The target was an SRPBCC family protein with the sequence: MGPVSFTYSSTVPAPIDKVFALISNPARMPEWLPRCVDVKATTHDKSPGKGARYKLTFQRDVHQHESVIEIIDFSPPHTFGWVEIYHRAGSKTFFGLGFEGGSTKVTFKHIWVPNGFRSWLNGQFYRRRNAHRMFDGLINNLRKALIR

The starting design was a 94-residue minibinder with the sequence: DLTFVVDEDDTVDVTATLEGEDGTVYKVKVRVDIEDDDYIEVDIWAWLPDLDMWTETEGLLPKSSSDDDDDRYSGYVDLFGDEYYATVILRDRD

This is the structural model for those sequences.
Amino acid sequence: MGPVSFTYSSTVPAPIDKVFALISNPARMPEWLPRCVDVKATTHDKSPGKGARYKLTFQRDVHQHESVIEIIDFSPPHTFGWVEIYHRAGSKTFFGLGFEGGSTKVTFKHIWVPNGFRSWLNGQFYRRRNAHRMFDGLINNLRKALIR
Amino acid sequence: DLTFVVDEDDTVDVTATLEGEDGTVYKVKVRVDIEDDDYIEVDIWAWLPDLDMWTETEGLLPKSSSDDDDDRYSGYVDLFGDEYYATVILRDRD
């Protein structure tokens, strides 16, 4: 079963360099990535960039979980992306930034890799809805963090 | 492969045995959100002993059966890099 892709775009009223500086620094992910509460680098002495790995901690209610990501796309000021490692391996997230009249167009792309056909069927509806909700949340957070 | 029994309107911690070829026991927690009579939303957290961390998956489980005491919701979810058939049983409490 092949990868499934979800793409969304919206505009943030901030310069592209400011948007990229926030999004592309994993240590700042708790400021904008929904439910993310902590980030720790897991590659020794490696600056943010392609090949660096991070352990992200997410919280929902009283429960926490972790995800390990590796940066696979880092081209300032336009693109930043990662892949999830280990048991959710293969899922990818990309941000593409473009100029839009003094603002920044943020394009979010999430690629989901189902483990089988039946998960694929279930996820076509549910994952699309959740990706859209996640995008709306992160766009709100970006606007709040970057305006002013 | 996975069955969780949940008292109505609650989040429960359930230890489930997911045995691979080596008999490893994985600790699993489930949270249930009742959005509709026909479906529930679930969050499933699983402890990964080899990685010393919790992982999480989400699912939407359609109602599969109902009787006087129980509603059952079932579907396939991704967990541990594989597909698992998950069943959630909501017990009716009188």

The site on the target combined a strand and loop region around Arg60, His63 and His65, a loop bearing Tyr86 to Arg88, and a stretch from Trp112 to Gly116 that led into helical residues between Phe117 and Arg133. Every effect on binding reported here, like every structure, came from computation and not from experiment. Each trial was compared with the baseline, the best design up to that point.

In trial 1, the D78I variant was predicted to be a weaker binder than the baseline. The edit replaced a carboxylate on binder strand 7 with a branched hydrocarbon. Neither design could be placed reliably on the target, so contacts could not explain the result. Asp78 was retained.

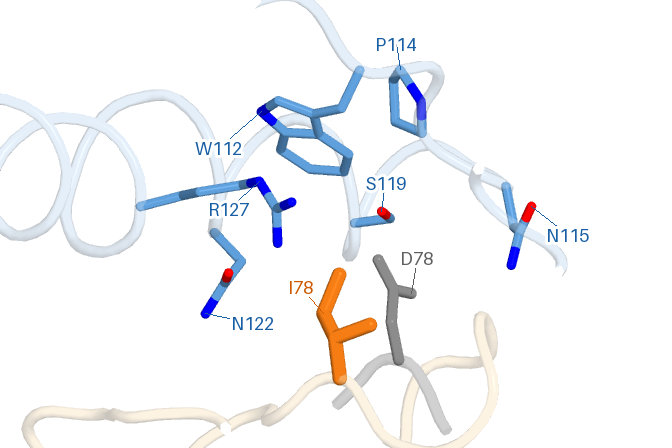
D78I is shown near target Trp112, Asn115, Ser119 and Arg127, with the old side chain gray, the new one orange and target residues blue. The close-ups each come from a single predicted structure, whose polar contacts are dashed; the text counts only contacts that most of the models share.

Trial 2 paired E56L with L60G, both on strand 5, and was predicted to bind better than the baseline. The binder now settled into a defined position. Its Leu56 lay against target His65 and made a backbone hydrogen bond to target His87, while the backbone of Gly60 bonded to target Asn122. A nonpolar group at 56 and less bulk at 60 may have let the strand approach the target, although the effects were not separated. Both edits were carried forward.

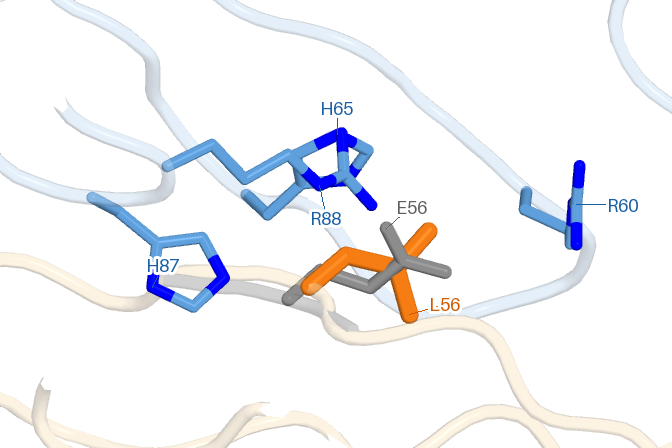
E56L is shown with target Arg60, His65, His87 and Arg88.

In trial 3, the Y76W variant's modelled engagement with the target remained about steady. Tyrosine and tryptophan at this strand 7 position both rested against target Arg118 and made a backbone hydrogen bond to target Asn122. The larger ring apparently added little, and Tyr76 stayed.

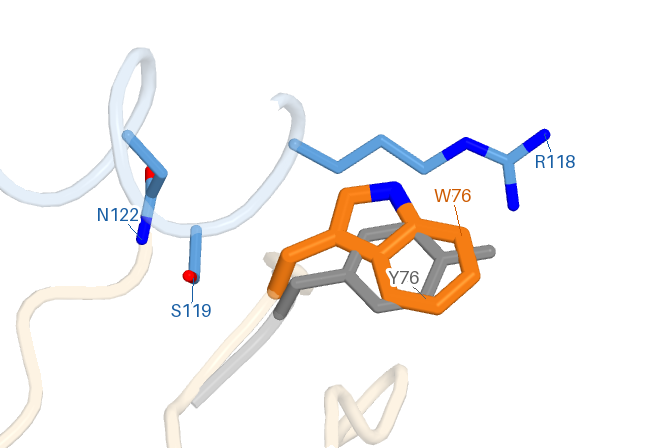
Y76W is shown with target Arg118, Ser119 and Asn122.

In trial 4, the binder bearing E83R underperformed the baseline by a wide margin in the prediction. Glu83, on strand 8, had hydrogen-bonded to the backbone of target Phe117, Arg118 and Ser119 and to the Ser119 side chain. These residues begin a helix, where exposed amide groups typically welcome a carboxylate. Arginine cannot accept such bonds and would bring positive charge near target Arg118, which may explain why the variant had no reliable placement. Glu83 was kept.

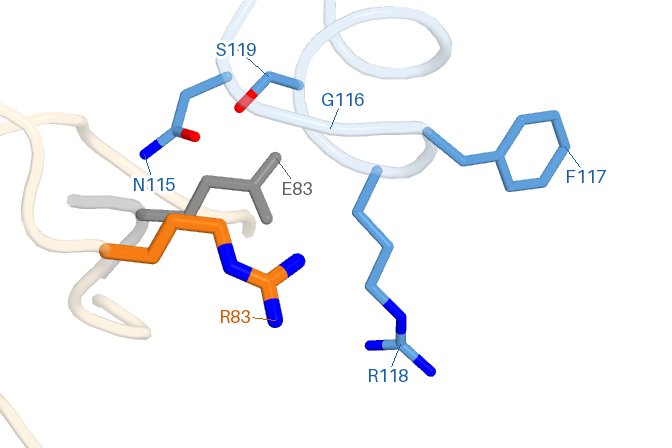
E83R is shown with target residues Asn115 through Ser119.

Under E58D and G75A, in trial 5, the interface was expected to become much weaker. Binder Glu58, on strand 5, had formed a salt bridge with target Arg60 and a hydrogen bond to target Asn130, while Gly75, on strand 7, had only grazed target Asn122. The variant's position on the target was uncertain. The shorter acid may have fallen short of its partners, or the added methyl may have crowded the interface. Neither edit was kept.

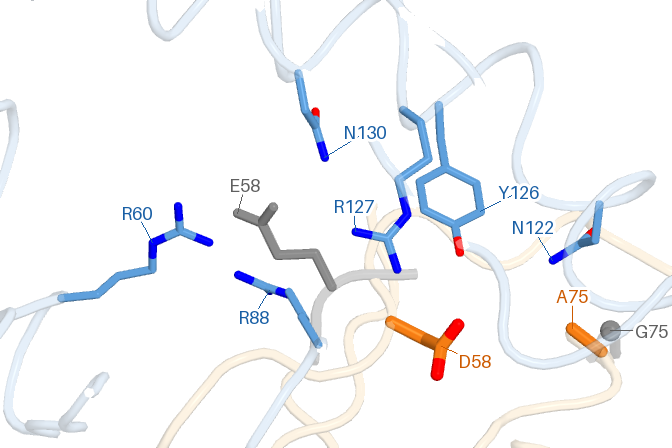
E58D and G75A are laid onto the earlier design's pose, with target Arg60, Asn122, Arg127 and Asn130.

Relative to the baseline, E58R in trial 6 was predicted to bind worse. No dependable arrangement of the complex emerged. The edit put a positive charge where binder Glu58 had paired with target Arg60, so repulsion was a plausible cause. Glu58 remained.

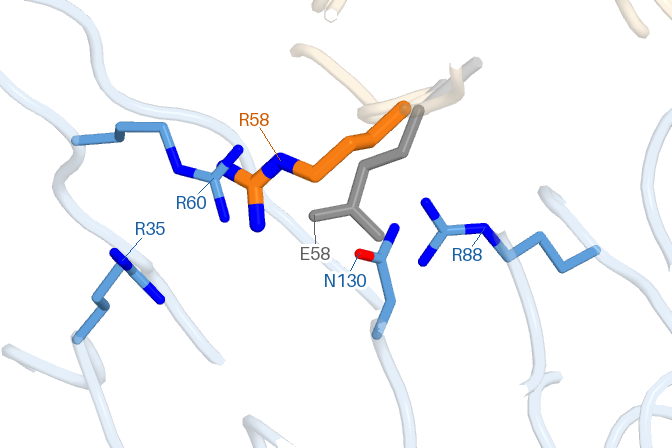
E58R is laid onto the earlier design's pose, with target Arg35, Arg60, Arg88 and Asn130.

In trial 7, the L56Y variant's computed engagement with the target intensified. Tyr56 preserved leucine's contact with target His65 and, in place of the backbone bond to target His87, both leaned on and hydrogen-bonded to target Arg60. Further along strand 5, binder Thr57 gained a hydrogen bond to target Arg127, and Glu58 settled against target Tyr126 and Arg127. A flat ring with a polar tip appeared to suit this histidine and arginine surface and to seat the strand better. Tyr56 entered the baseline.

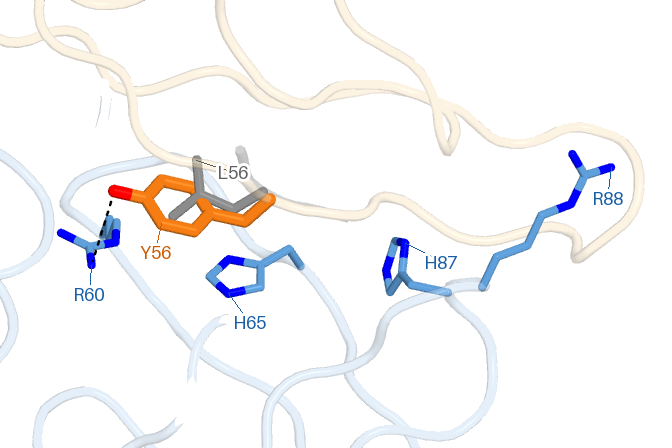
L56Y is shown with target Arg60, His65, His87 and Arg88.

In trial 8, the binder bearing F80V was predicted to outperform the baseline. Neither residue at this loop position touched the target consistently, and binder Glu35 lost its salt bridge with target Arg133. The contacts therefore did not account for the gain. Val80 was carried forward.

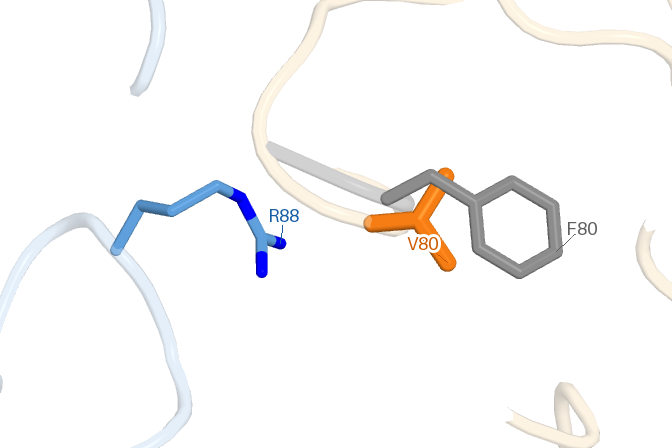
F80V is shown with target Arg88.

Under P62R and E83L, in trial 9, the modelled interface became far weaker. On strand 5, Pro62 had brushed target Asn122, whereas Arg62 found no lasting partner. Leu83 lay against target Arg118 and Ser119 but made none of glutamate's hydrogen bonds to the start of the helix. Binder Thr57 and Glu58 also lost the contacts gained in trial 7, and a new salt bridge from binder Asp82 to target Arg88 did not compensate. Loss of the Glu83 carboxylate was a likely cause, in line with E83R, although P62R may have contributed. Both edits were discarded.

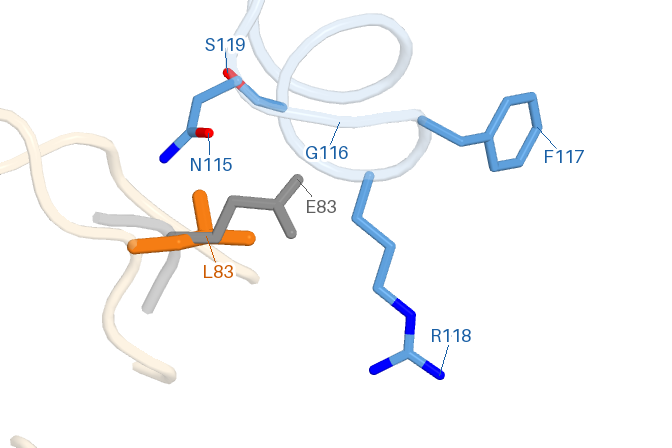
E83L is shown with target residues Asn115 through Ser119.

In trial 10, the variant with Y76I and E83I was predicted to be a much weaker binder than the baseline. Binder Tyr76 had both rested on and hydrogen-bonded to target Arg118, while Glu83 had capped the helix. Isoleucine side chains can supply neither polar interaction, and the variant could not be positioned with confidence. The share of each edit was unresolved, and neither was kept.

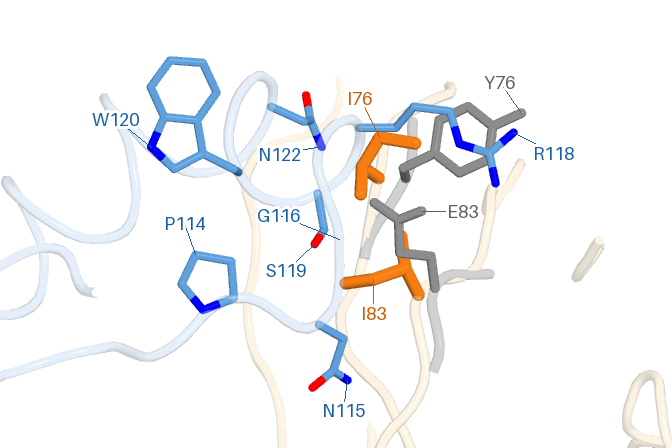
Y76I and E83I are laid onto the earlier design's pose, with target Asn115, Arg118, Ser119 and Asn122.

Relative to the baseline, R31L with L51A in trial 11 was expected to bind worse. On strand 3, Arg31 had formed a salt bridge with target Asp61, but Leu31 only skimmed that residue and Arg60. In a binder loop, Ala51 gave up leucine's contact with target Tyr86. Binder Tyr56 also lost its hydrogen bond to target Arg60, although Glu35 regained its salt bridge with target Arg133. Either the missing charge or the reduced nonpolar surface could have been responsible, and the baseline was unchanged.

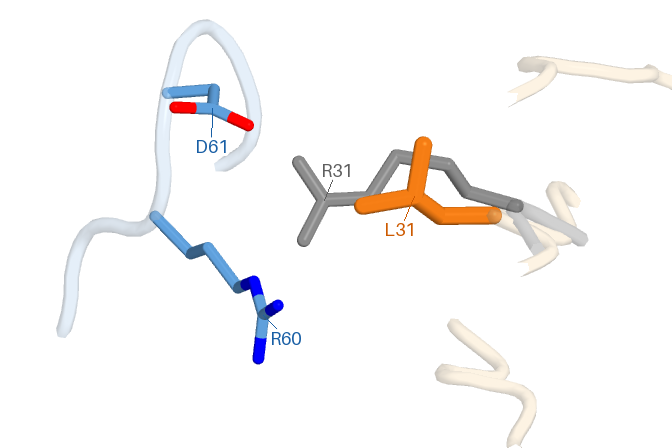
R31L is shown with target Arg60 and Asp61.

In trial 12, the G60A variant's predicted engagement with the target faded. Ala60 kept the backbone bond to target Asn122 and added contact with target Tyr126, but binder Glu58 no longer lay against target Arg127. Even a methyl group may have shifted strand 5, a reading consistent with the gain when Leu60 was replaced in trial 2. Gly60 was retained.

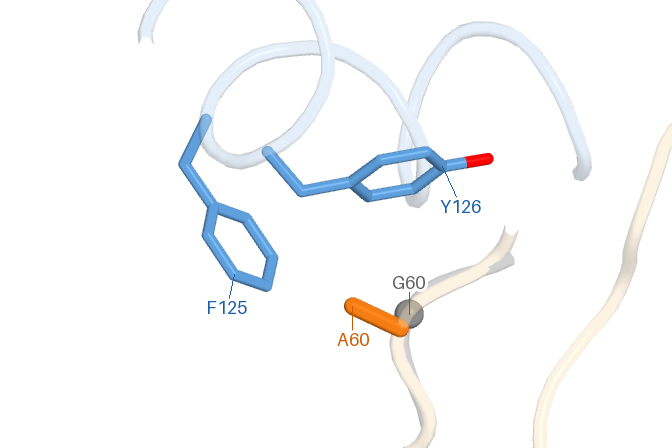
G60A is shown with target Phe125 and Tyr126.

In trial 13, the binder bearing E41D underperformed the baseline in the computation. Asp41, on strand 4, maintained glutamate's salt bridges with target Arg129 and Arg133 but not its hydrogen bond to target Asn130. Target Arg60 also lost its contact with binder Trp45 and its hydrogen bond with binder Tyr56. Since charge was conserved, side-chain reach seemed to matter. Glu41 stayed.

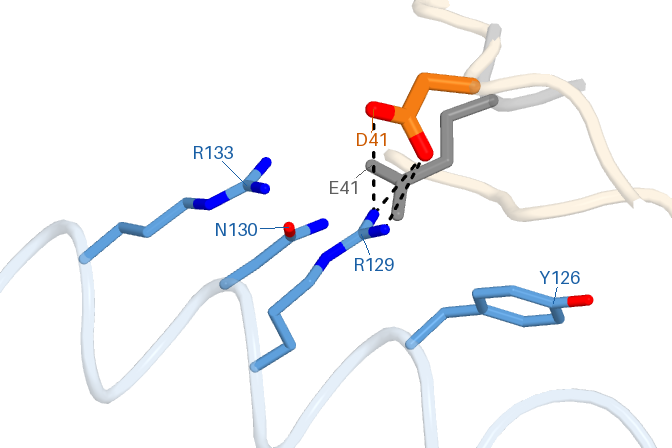
E41D is shown with target Tyr126, Arg129, Asn130 and Arg133.

Under L48E and A86V, in trial 14, the interface was predicted to become stronger. On strand 4, Glu48 made glancing contact with target His87, where leucine had made no consistent contact. Binder position 86, on strand 8, had no regular target partner before or after. Elsewhere, binder Tyr39 gained contact with target Phe125, while the Trp45 contact and Tyr56 hydrogen bond to target Arg60 disappeared. An added acid may have suited the arginine-rich site, but the contacts gave no clear explanation and neither edit was tested alone. Both were carried forward.

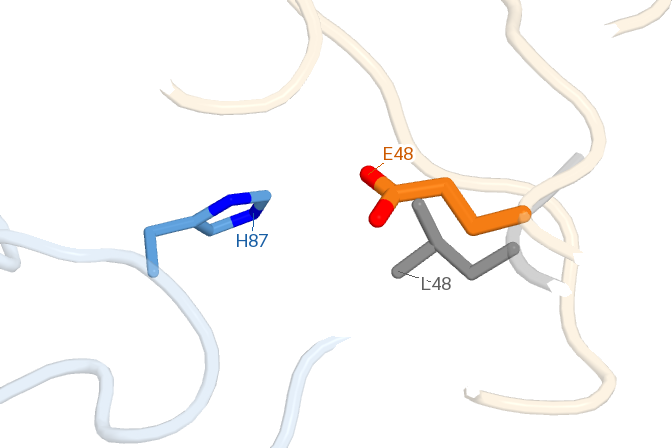
L48E is shown with target His87.

In trial 15, the M53V variant was computed to be a weaker binder than the baseline. Met53, on strand 5, had lain across target Glu66 and Val68. Val53 kept the Glu66 contact but exchanged Val68 for target Tyr86, and binder Tyr39 lost contact with target Tyr126. The long, flexible methionine probably fitted this surface better than a short, branched residue, and it was retained.

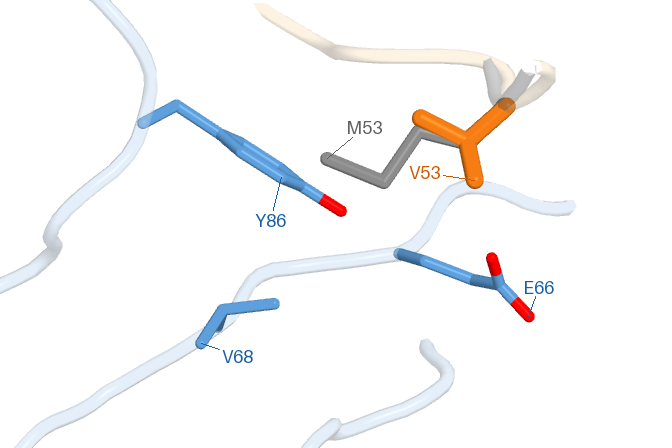
M53V is shown with target Glu66, Val68 and Tyr86.

The best design overall came from trial 14 and differed from the start by L48E, E56Y, L60G, F80V and A86V. It was predicted to bind far better than the starting design, through a confidently modelled interface, and had the sequence: DLTFVVDEDDTVDVTATLEGEDGTVYKVKVRVDIEDDDYIEVDIWAWEPDLDMWTYTEGGLPKSSSDDDDDRYSGYVDLVGDEYYVTVILRDRD

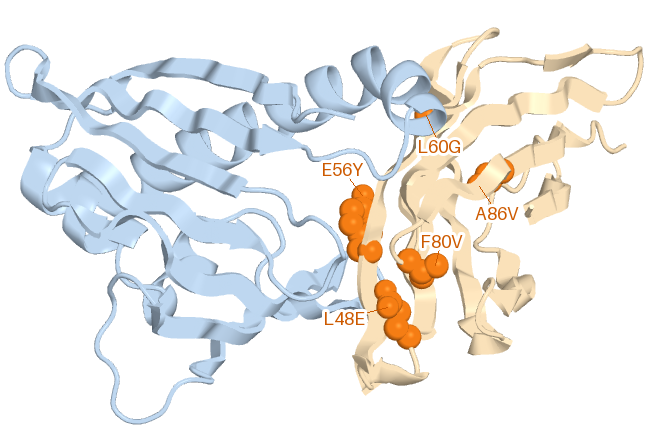
The whole final complex is shown with the target pale blue, the binder pale orange and the side chains that differ from the start as orange spheres.

Taken together, the predictions favored a binder that met this target's helical region with well-placed acids. Binder Glu83 capped target Phe117 to Ser119, Glu58 engaged target Arg127 and Asn130, and Glu41 paired with target Arg129 and Arg133. In the final complex, binder Asp78 also bonded to target Trp112, Asn115, Ser119 and Arg127. Positive charge had a place at binder position 31, opposite target Asp61.

Along binder strand 5, the predictions favored a long nonpolar side chain at 53, tyrosine at 56 against target His65, and glycine at 60 beside target Asn122. Binder position 76 accepted either tyrosine or tryptophan against target Arg118, and valine was preferred to phenylalanine at 80 for reasons the contacts did not reveal. The predictions disfavored replacing the acids at 58, 78 or 83 with the basic or hydrophobic residues tried, shortening the side chains at 41 or 53, and adding bulk at 60.